# Side-chain substitutions in a nanobody modelled against a gamma-glutamylcyclotransferase family protein

The target was a gamma-glutamylcyclotransferase family protein from Spirochaetia, possibly a single domain of it.

Target sequence: MHTVFVYGTLKRGFRLHDHMEGARFLAEGVLHGHRMHKITWYPAICADPEYRVYGELFEVDDAILEVLDEVEDRGILYERHLKTVDVLSLNHSGSIEMSEGSGPISEQIQAFVYIYMHPLEDGLIASGRFEK

Starting nanobody sequence: QVQLVESGGGLVQAGGSLRLSCAASGFTISDLMMYWYRQAPGKEREWVAAINDDGSSTEYADSVKGRFTISRDNAKNTVYLQMNSLKPEDTAVYYCYVRDDGNYWGQGTQVTVSA

Predicted complex (target, then binder):
């Protein structure tokens, strides 16, 4: 079993999410030190200490991971890297106490992330959130 | 059926020029990012150039910057690669590539640069 962090069209309700069939949703998460850009209908990210990326964490087996490598054309468009992702806890409308002291719990998990292999200059999504 | 067909490859002497074409059929490229890759004998396929949907942004591998130019004609559903100042190390099969729900490759066109 593997943990993957998805930030674009593999997220729930997005264009390519069907490829996640059989994966278990774990949580929303934040990948620090990365900047997001819009390519066309899909996004990409690269390293940048000034930005962060929001996304979703899933548990996947080897079969699903192979499908994701094909969907993301690993070695052609994206590389797959193991990164530390901050886990976001669900919060509010009914207010859930997360820990003594304050807001979202910063549990961390190692997750695979697909990082774009080519230069990213245009189409900055400064918020780090890929939305419809 | 989605199809990409490259043409324009051939044998050329070092310092020469070639222009490759990639004609798309079965889909429209006008809202898609398009790419050129190449694969030399015994090597892995490598990225060469990319161009955004309207052609306003282009990117190149360091090894080809200043010598190669990617362009597109959306009315003809075609992408081009103008290759100038060719070197023997540019010898490869050149492939057109696009991502549109799936990932699609052309059959490739051979470019051979003799010393």
């Amino acid at each position: 079993m593997h943990t993957v962090f998805v930030y674009g069209t593999l997220k729930r309700g997005f264009r390519l999410h069907d490829h996640m069939e059989g994966a278990r949703f774990l949580a929303e998460g934040v990948l620090h030190g990365h900047r997001m850009h819009k390519i066309t209908w899909y996004p990409a990210i690269c390293a940048d200490p000034e930005y962060r990326v929001y996304g979703e964490l899933f548990e996947v087996d080897d079969a699903i991971l192979e499908v994701l490598d094909e969907v993301e054309d690993r070695g052609i468009l994206y590389e797959r890297h193991l990164k530390t992702v901050d886990v976001l806890s669900l919060n509010h409308s009914g207010s859930i106490e997360m820990s003594e002291g304050s807001g979202p719990i910063s549990e961390q998990i190692q997750a695979f992330v697909y990082i774009y292999m080519h230069p990213l200059e245009d189409g900055l999504i400064a918020s780090g959130r890929f939305e419809k | 059926q989605v199809q990409l067909v490259e043409s324009g490859g051939g044998l050329v002497q070092a310092g020469g020029s070639l222009r490759l074409s990639c004609a798309a059929s079965g889909f429209t490229i006008s809202d898609l990012m398009m790419y050129w890759y190449r694969q030399a004998p015994g090597k892995e396929r490598e990225w060469v150039a990319a161009i955004n949907d309207d052609g306003s942004s282009t990117e190149y591998a360091d090894s080809v910057k200043g010598r190669f130019t990617i362009s597109r004609d959306n009315a003809k559903n075609t992408v081009y690669l103008q290759m100038n100042s060719l070197k023997p190390e540019d010898t490869a099969v050149y492939y057109c590539y696009v991502r549109d729900d799936g990932n699609y490759w052309g059959q490739g066109t051979q470019v051979t640069v003799s010393a």

The site on the target comprised helical residues Glu70 to Glu72, strand residues Lys38, Tyr78 and Tyr116, and loop residues Arg15, Leu16, Ile39 to Tyr42, Asp73, Ile76, Leu77 and His118 to Asp122. Numbering runs sequentially along each chain and follows no antibody scheme. All mutations were in the binder, either in its framework or in its complementarity-determining regions (CDRs). No binder was made or tested, and all structures and binding effects were computed.

## 1. Position 57

The first trial put histidine in place of Ser57, a CDR2 residue hydrogen-bonded to the target's Asp122. In the computational screen, this was predicted to strengthen binding, and the mutation was kept. His57 lay against Asp122 without the hydrogen bond, so its broader polar surface may have been worth more than that bond.

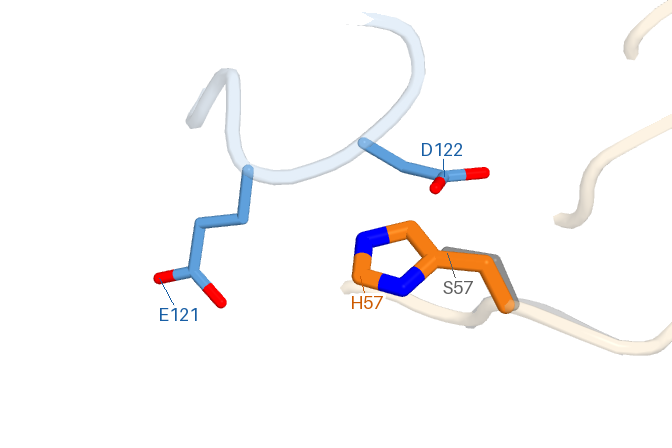
Histidine (orange) in place of Ser57 (gray), with target residues Glu121 and Asp122 (blue). In every panel, a dashed line is a polar contact in that particular model; the text goes by what most predictions agree on, which may be fewer bonds.

## 2. Positions 32, 35 and 97

This trial combined valine in place of Leu32, lysine in place of Tyr35 and histidine in place of Tyr97. In CDR1, Leu32 grazed the target's Thr40 and Trp41, while Tyr35 hydrogen-bonded to Tyr42 and Tyr116 and rested against Leu77 and His118. In CDR3, Tyr97 hydrogen-bonded to the target's Asp73 and lay against it, Ile76 and Leu77.

The substitutions greatly reduced predicted affinity relative to the best design so far. The binder could not be placed reliably. Losing both tyrosines was a plausible cause, although no mutation was isolated.

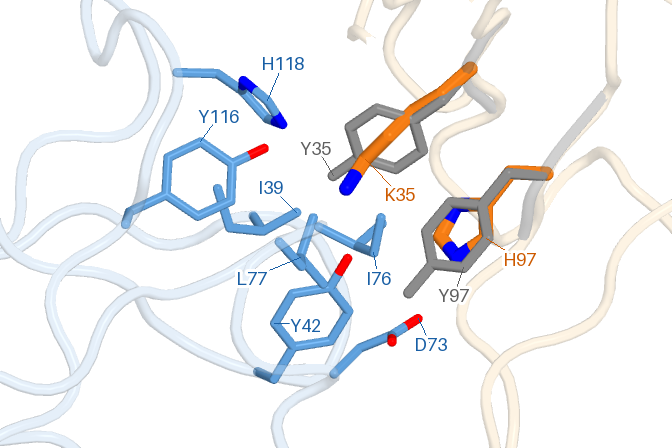
Lysine in place of Tyr35 and histidine in place of Tyr97, overlaid on the earlier pose near target Tyr42, Asp73 and Tyr116.

## 3. Position 97

Tryptophan was introduced in place of Tyr97, whose partners on the target were Asp73, Ile76 and Leu77. Were this mutation made, binding would be expected to suffer severely. No dependable pose emerged, perhaps because the bulkier indole could not reproduce tyrosine's fit and hydrogen-bond geometry.

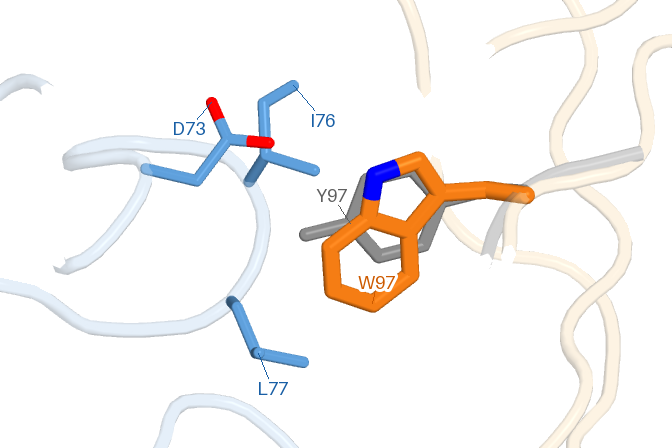
Tryptophan in place of Tyr97, overlaid on the earlier pose with target Asp73, Ile76 and Leu77.

## 4. Position 59

Valine was put in place of Glu59, which touched the target's Pro119 and sat near the like-charged Glu121. This CDR2 mutation strongly disfavored binding in the model.

The pose shifted, bringing Val59 against the target's His118. The binder's Tyr35 exchanged its hydrogen bond to Tyr116 for one to Asp73, and framework Tyr37 lost its bond to the Ile76 backbone. Removing the charge repulsion was apparently insufficient, perhaps because valine was too short to hold the original arrangement.

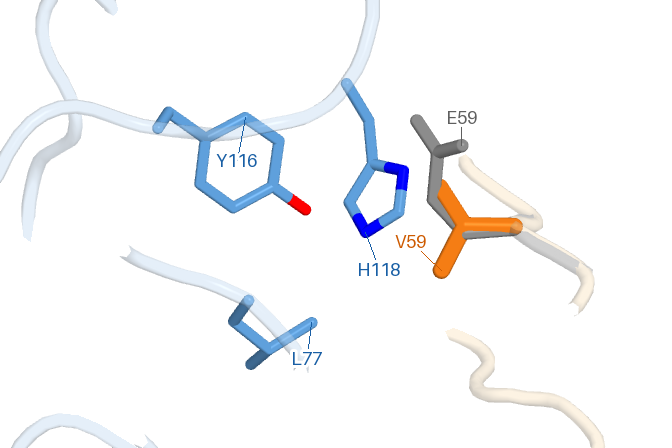
Valine in place of Glu59, with the old binder overlaid on the new pose near target Leu77, Tyr116 and His118.

## 5. Positions 35, 99 and 100

The mutations were valine in place of Tyr35, tryptophan in place of Arg99 and asparagine in place of Asp100. Tyr35 hydrogen-bonded to the target's Tyr42 and Tyr116. In CDR3, Arg99 touched Tyr42 and Leu77, bonded to the Val71 backbone and formed a salt bridge with Glu72, while Asp100 paired with Arg15.

The screen predicted much weaker binding, and the binder's position became uncertain. Removing charge pairs along with an aromatic contact probably cost too much, but the individual effects were unresolved.

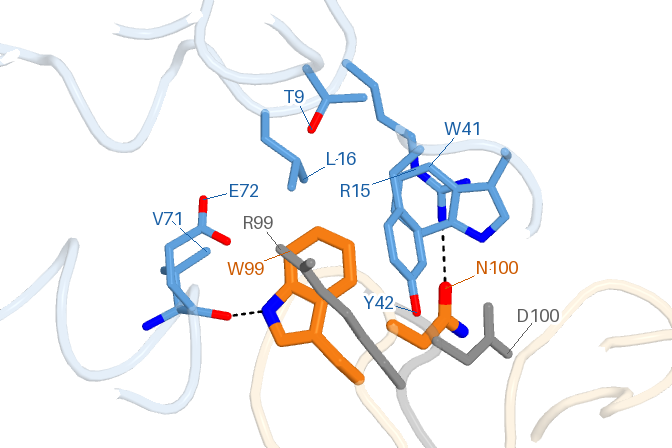
Tryptophan in place of Arg99 and asparagine in place of Asp100, with target residues including Arg15, Tyr42 and Glu72.

## 6. Position 103

Lysine was tried in place of Asn103, a CDR3 residue that hydrogen-bonded to the backbone of the target's Glu70 and touched Asp73. The substitution reduced predicted affinity.

Lys103 retained the backbone bond and formed salt bridges with Glu70 and Asp73, so the contacts did not explain the decline. In general, surface salt bridges may fail to repay the cost of desolvating and immobilizing a flexible side chain.

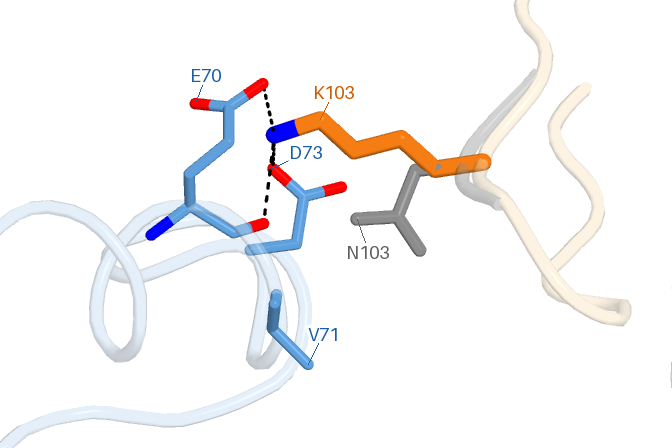
Lysine in place of Asn103, with target Glu70, Val71 and Asp73.

## 7. Position 32

Proline was put in place of Leu32, which only brushed the target's Thr40 and Trp41. With this mutation, binding would be expected to be badly compromised. No credible pose was found. Since leucine made so little contact, the likelier cause was proline's constraint on the CDR1 backbone.

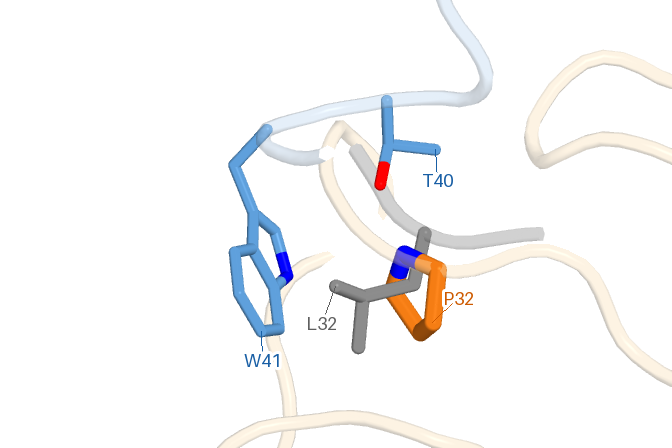
Proline in place of Leu32, with target Thr40 and Trp41.

## 8. Position 33

Valine was introduced in place of Met33, which lay against the target's Ile39. This CDR1 mutation was computed to disfavor binding. Val33 still touched Ile39, but a short, branched side chain may have covered it less well than a long, flexible one.

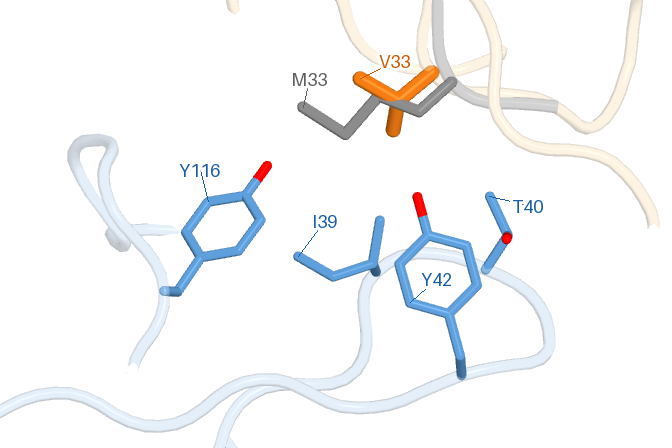
Valine in place of Met33, with target Ile39, Thr40, Tyr42 and Tyr116.

## 9. Position 97

Phenylalanine in place of Tyr97 removed the hydroxyl that bonded to the target's Asp73. The screen predicted a large loss of binding. The ring still met Asp73, Ile76 and Leu77, which pointed to the missing hydrogen bond as the cause.

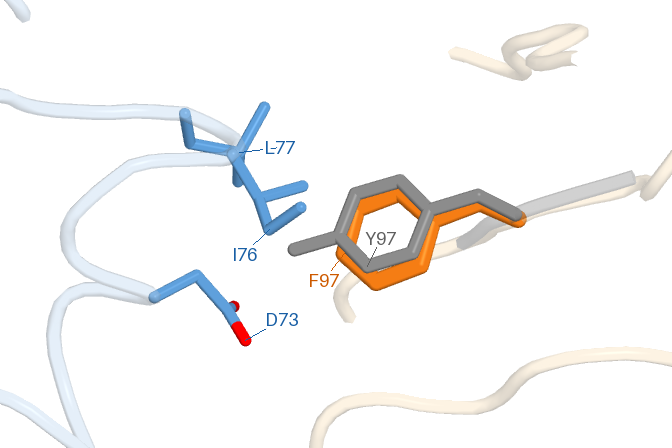
Phenylalanine in place of Tyr97, with target Asp73, Ile76 and Leu77.

## 10. Position 97

Arginine was then put in place of Tyr97, facing the target's Asp73, Ile76 and Leu77. The substitution sharply lowered predicted affinity and left no trustworthy pose. Although arginine could in principle pair with aspartate, the position seemed to require both a ring against the aliphatic residues and a precisely placed hydroxyl.

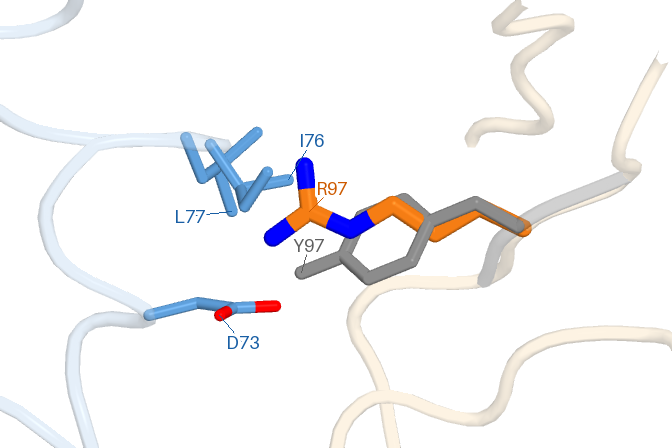
Arginine in place of Tyr97, overlaid on the earlier pose with target Asp73, Ile76 and Leu77.

## 11. Position 57

Valine was tried in place of His57, which rested against the target's Asp122. If this mutation were made, binding would be expected to weaken. Val57 kept the contact, but a small nonpolar group was presumably a poorer neighbor for a carboxylate than the larger, polar imidazole.

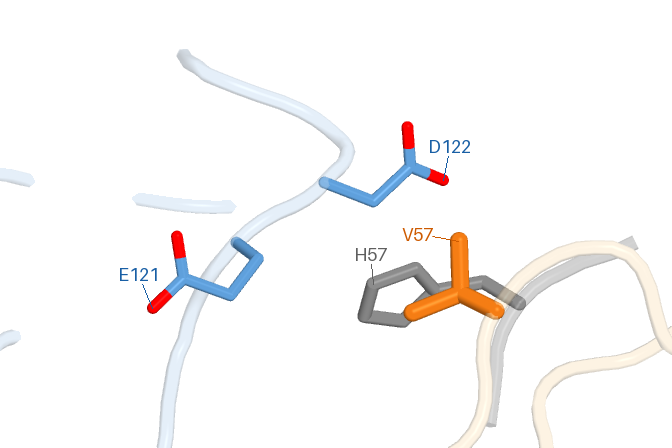
Valine in place of His57, with target Glu121 and Asp122.

## 12. Position 101

Glycine was put in place of Asp101, which formed a salt bridge with the target's Arg15. This CDR3 mutation disfavored binding in the model. Gly101 scarcely reached Arg15, Leu16 and Trp41. A new hydrogen bond from the binder's Arg99 to the target's Tyr78 apparently did not offset the lost charge pair or added loop flexibility.

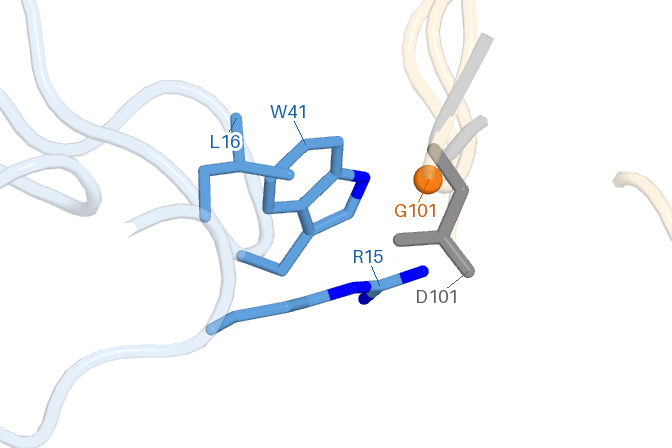
Glycine in place of Asp101, with target Arg15, Leu16 and Trp41.

## 13. Positions 32, 57 and 103

This trial combined arginine in place of Leu32, arginine in place of His57 and aspartate in place of Asn103. The old residues lay, respectively, at the edge of the target's Thr40 and Trp41, against Asp122, and beside Glu70 and Asp73.

The screen predicted far weaker binding, with no well-defined complex. Asp103 may have been repelled by the target's nearby carboxylates, but either arginine could also have contributed.

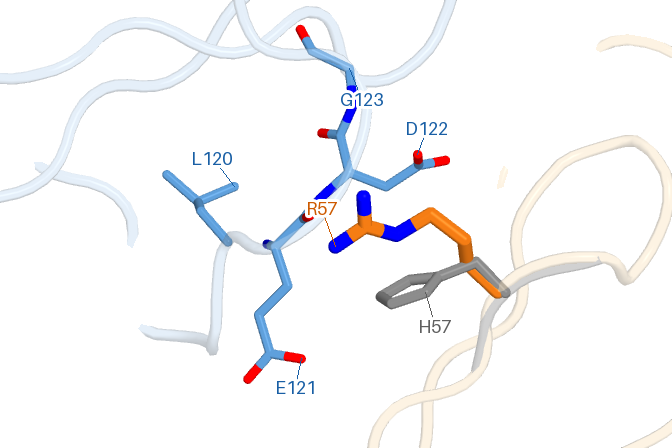
Arginine in place of His57, overlaid on the earlier pose with target Leu120 to Gly123.

## 14. Positions 32, 97 and 100

The mutations were phenylalanine in place of Leu32, proline in place of Tyr97 and asparagine in place of Asp100. Leu32 skimmed the target's Thr40 and Trp41, Tyr97 bonded to Asp73, and Asp100 paired with Arg15.

Together, the substitutions greatly reduced predicted affinity, and the pose could not be established. Losing Tyr97 might have sufficed, given the single mutations there, although the other changes could have added to the effect.

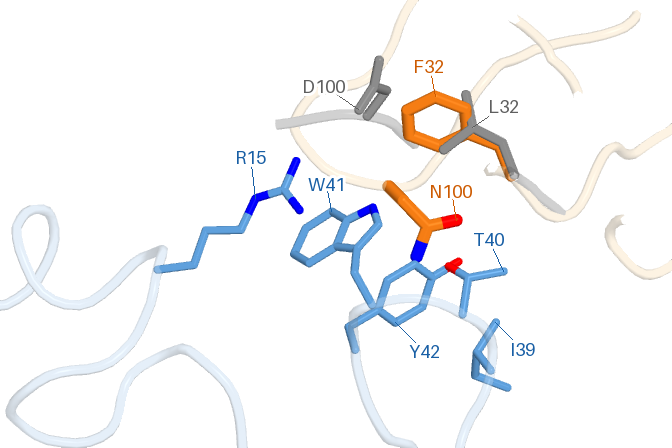
Asparagine in place of Asp100 and phenylalanine in place of Leu32, overlaid on the earlier pose near target Arg15, Thr40 and Trp41.

## 15. Position 32

Phenylalanine in place of Leu32, at the fringe of the target's Thr40 and Trp41, was next examined alone. Were it introduced, binding would be expected to decline.

Phe32 settled against Trp41 and the binder's Asp53 reached Thr40, but its Tyr35 lost contact with the target's His118. The ring may have gained peripheral contact at the expense of the fit elsewhere. The decline was smaller than in trial 14, implicating the accompanying mutations there.

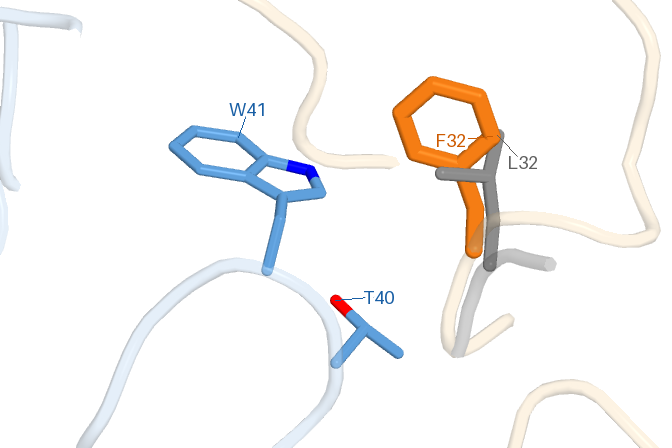
Phenylalanine in place of Leu32, with target Thr40 and Trp41.

## 16. Position 59

Tyrosine was put in place of Glu59, which touched the target's Pro119 close to the acidic Glu121. This CDR2 mutation was predicted to favor binding and joined His57 in the best design so far.

Tyr59 lay along Pro119 and Glu121 and hydrogen-bonded to both the backbone and side chain of Asp122. The binder's Asn52 also gained a bond to Asp122. Valine had likewise removed the charge, so tyrosine's advantage probably lay in its reach, ring and hydroxyl.

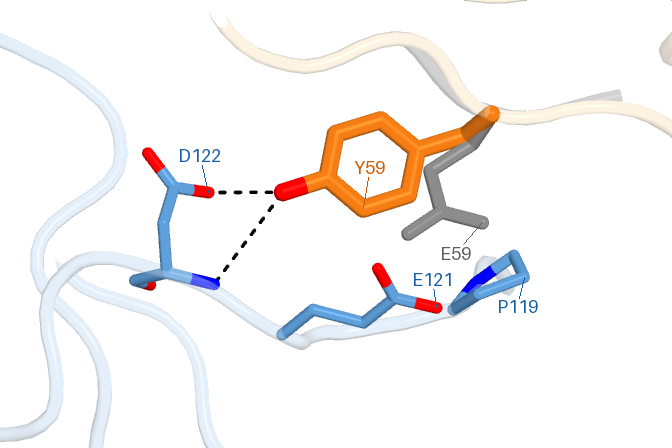
Tyrosine in place of Glu59, with target Pro119, Glu121 and Asp122.

## 17. Positions 33, 102 and 103

This trial combined arginine in place of Met33, lysine in place of Gly102 and tyrosine in place of Asn103. Met33 touched the target's Ile39, Gly102 in CDR3 had no persistent partner, and Asn103 bonded to the backbones of Glu70 and Val71 and touched Asp73.

The screen predicted stronger binding, and all three mutations were carried forward. Arg33 preserved the Ile39 contact and added a salt bridge to Asp122. Tyr103 lay against Glu70 and Asp73 and hydrogen-bonded to Glu70, while Lys102 made no lasting contact. New hydrogen bonds also joined the binder's Asp31 backbone to Thr40 and its Tyr59 to the Glu121 backbone. The salt bridge and ring were plausible contributors, but no mutation could be credited individually.

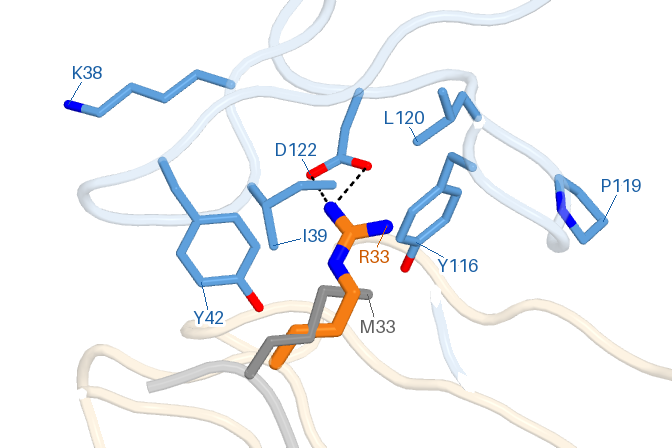
Arginine in place of Met33, with target residues including Ile39, Tyr116 and Asp122.

## 18. Position 103

Phenylalanine was tried in place of Tyr103, which bonded to the target's Glu70 and touched Asp73. The substitution was roughly neutral for predicted affinity and was not adopted. Phe103 kept only the Asp73 contact, and the bond from the binder's Asp31 to Thr40 disappeared. This hydroxyl therefore seemed dispensable, unlike that of Tyr97.

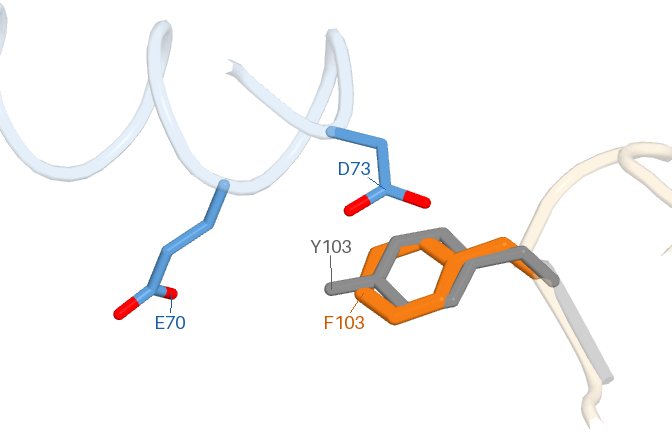
Phenylalanine in place of Tyr103, with target Glu70 and Asp73.

## The resulting design and the preferences of the site

The best design overall came from trial 17 and carried Arg33, His57, Tyr59, Lys102 and Tyr103. Its interface was modelled with confidence, and its predicted binding was far better than that of the starting nanobody.

Final sequence: QVQLVESGGGLVQAGGSLRLSCAASGFTISDLRMYWYRQAPGKEREWVAAINDDGSHTYYADSVKGRFTISRDNAKNTVYLQMNSLKPEDTAVYYCYVRDDKYYWGQGTQVTVSA

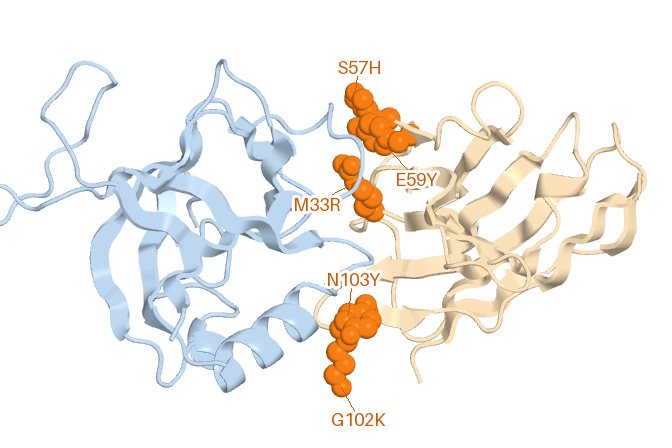
The final complex, with the target pale blue, the binder pale orange and the side chains that differ from the start as orange spheres.

The predictions favored aromatic binder residues over the target's Ile76, Leu77, Tyr116 and His118. Tyr97, with its hydroxyl bonded to Asp73, tolerated none of the replacements tried. Tyr35 and framework Tyr37, Trp47 and Trp105 completed this surface, although none was varied alone.

Around the target's Pro119 to Asp122, the predictions favored substantial polar side chains: histidine at binder position 57, tyrosine at 59 and, within a combined change, arginine at 33. In CDR3, they supported keeping Asp101 opposite Arg15, while Arg99 remained paired with Glu72 and position 103 accepted either tyrosine or phenylalanine.

The models argued against valine at positions 33, 57 and 59, proline or phenylalanine in place of Leu32, and lysine at 103. Complementary charge alone did not ensure better predicted binding, which appeared to depend on side chains that also matched the site in shape and hydrogen bonding.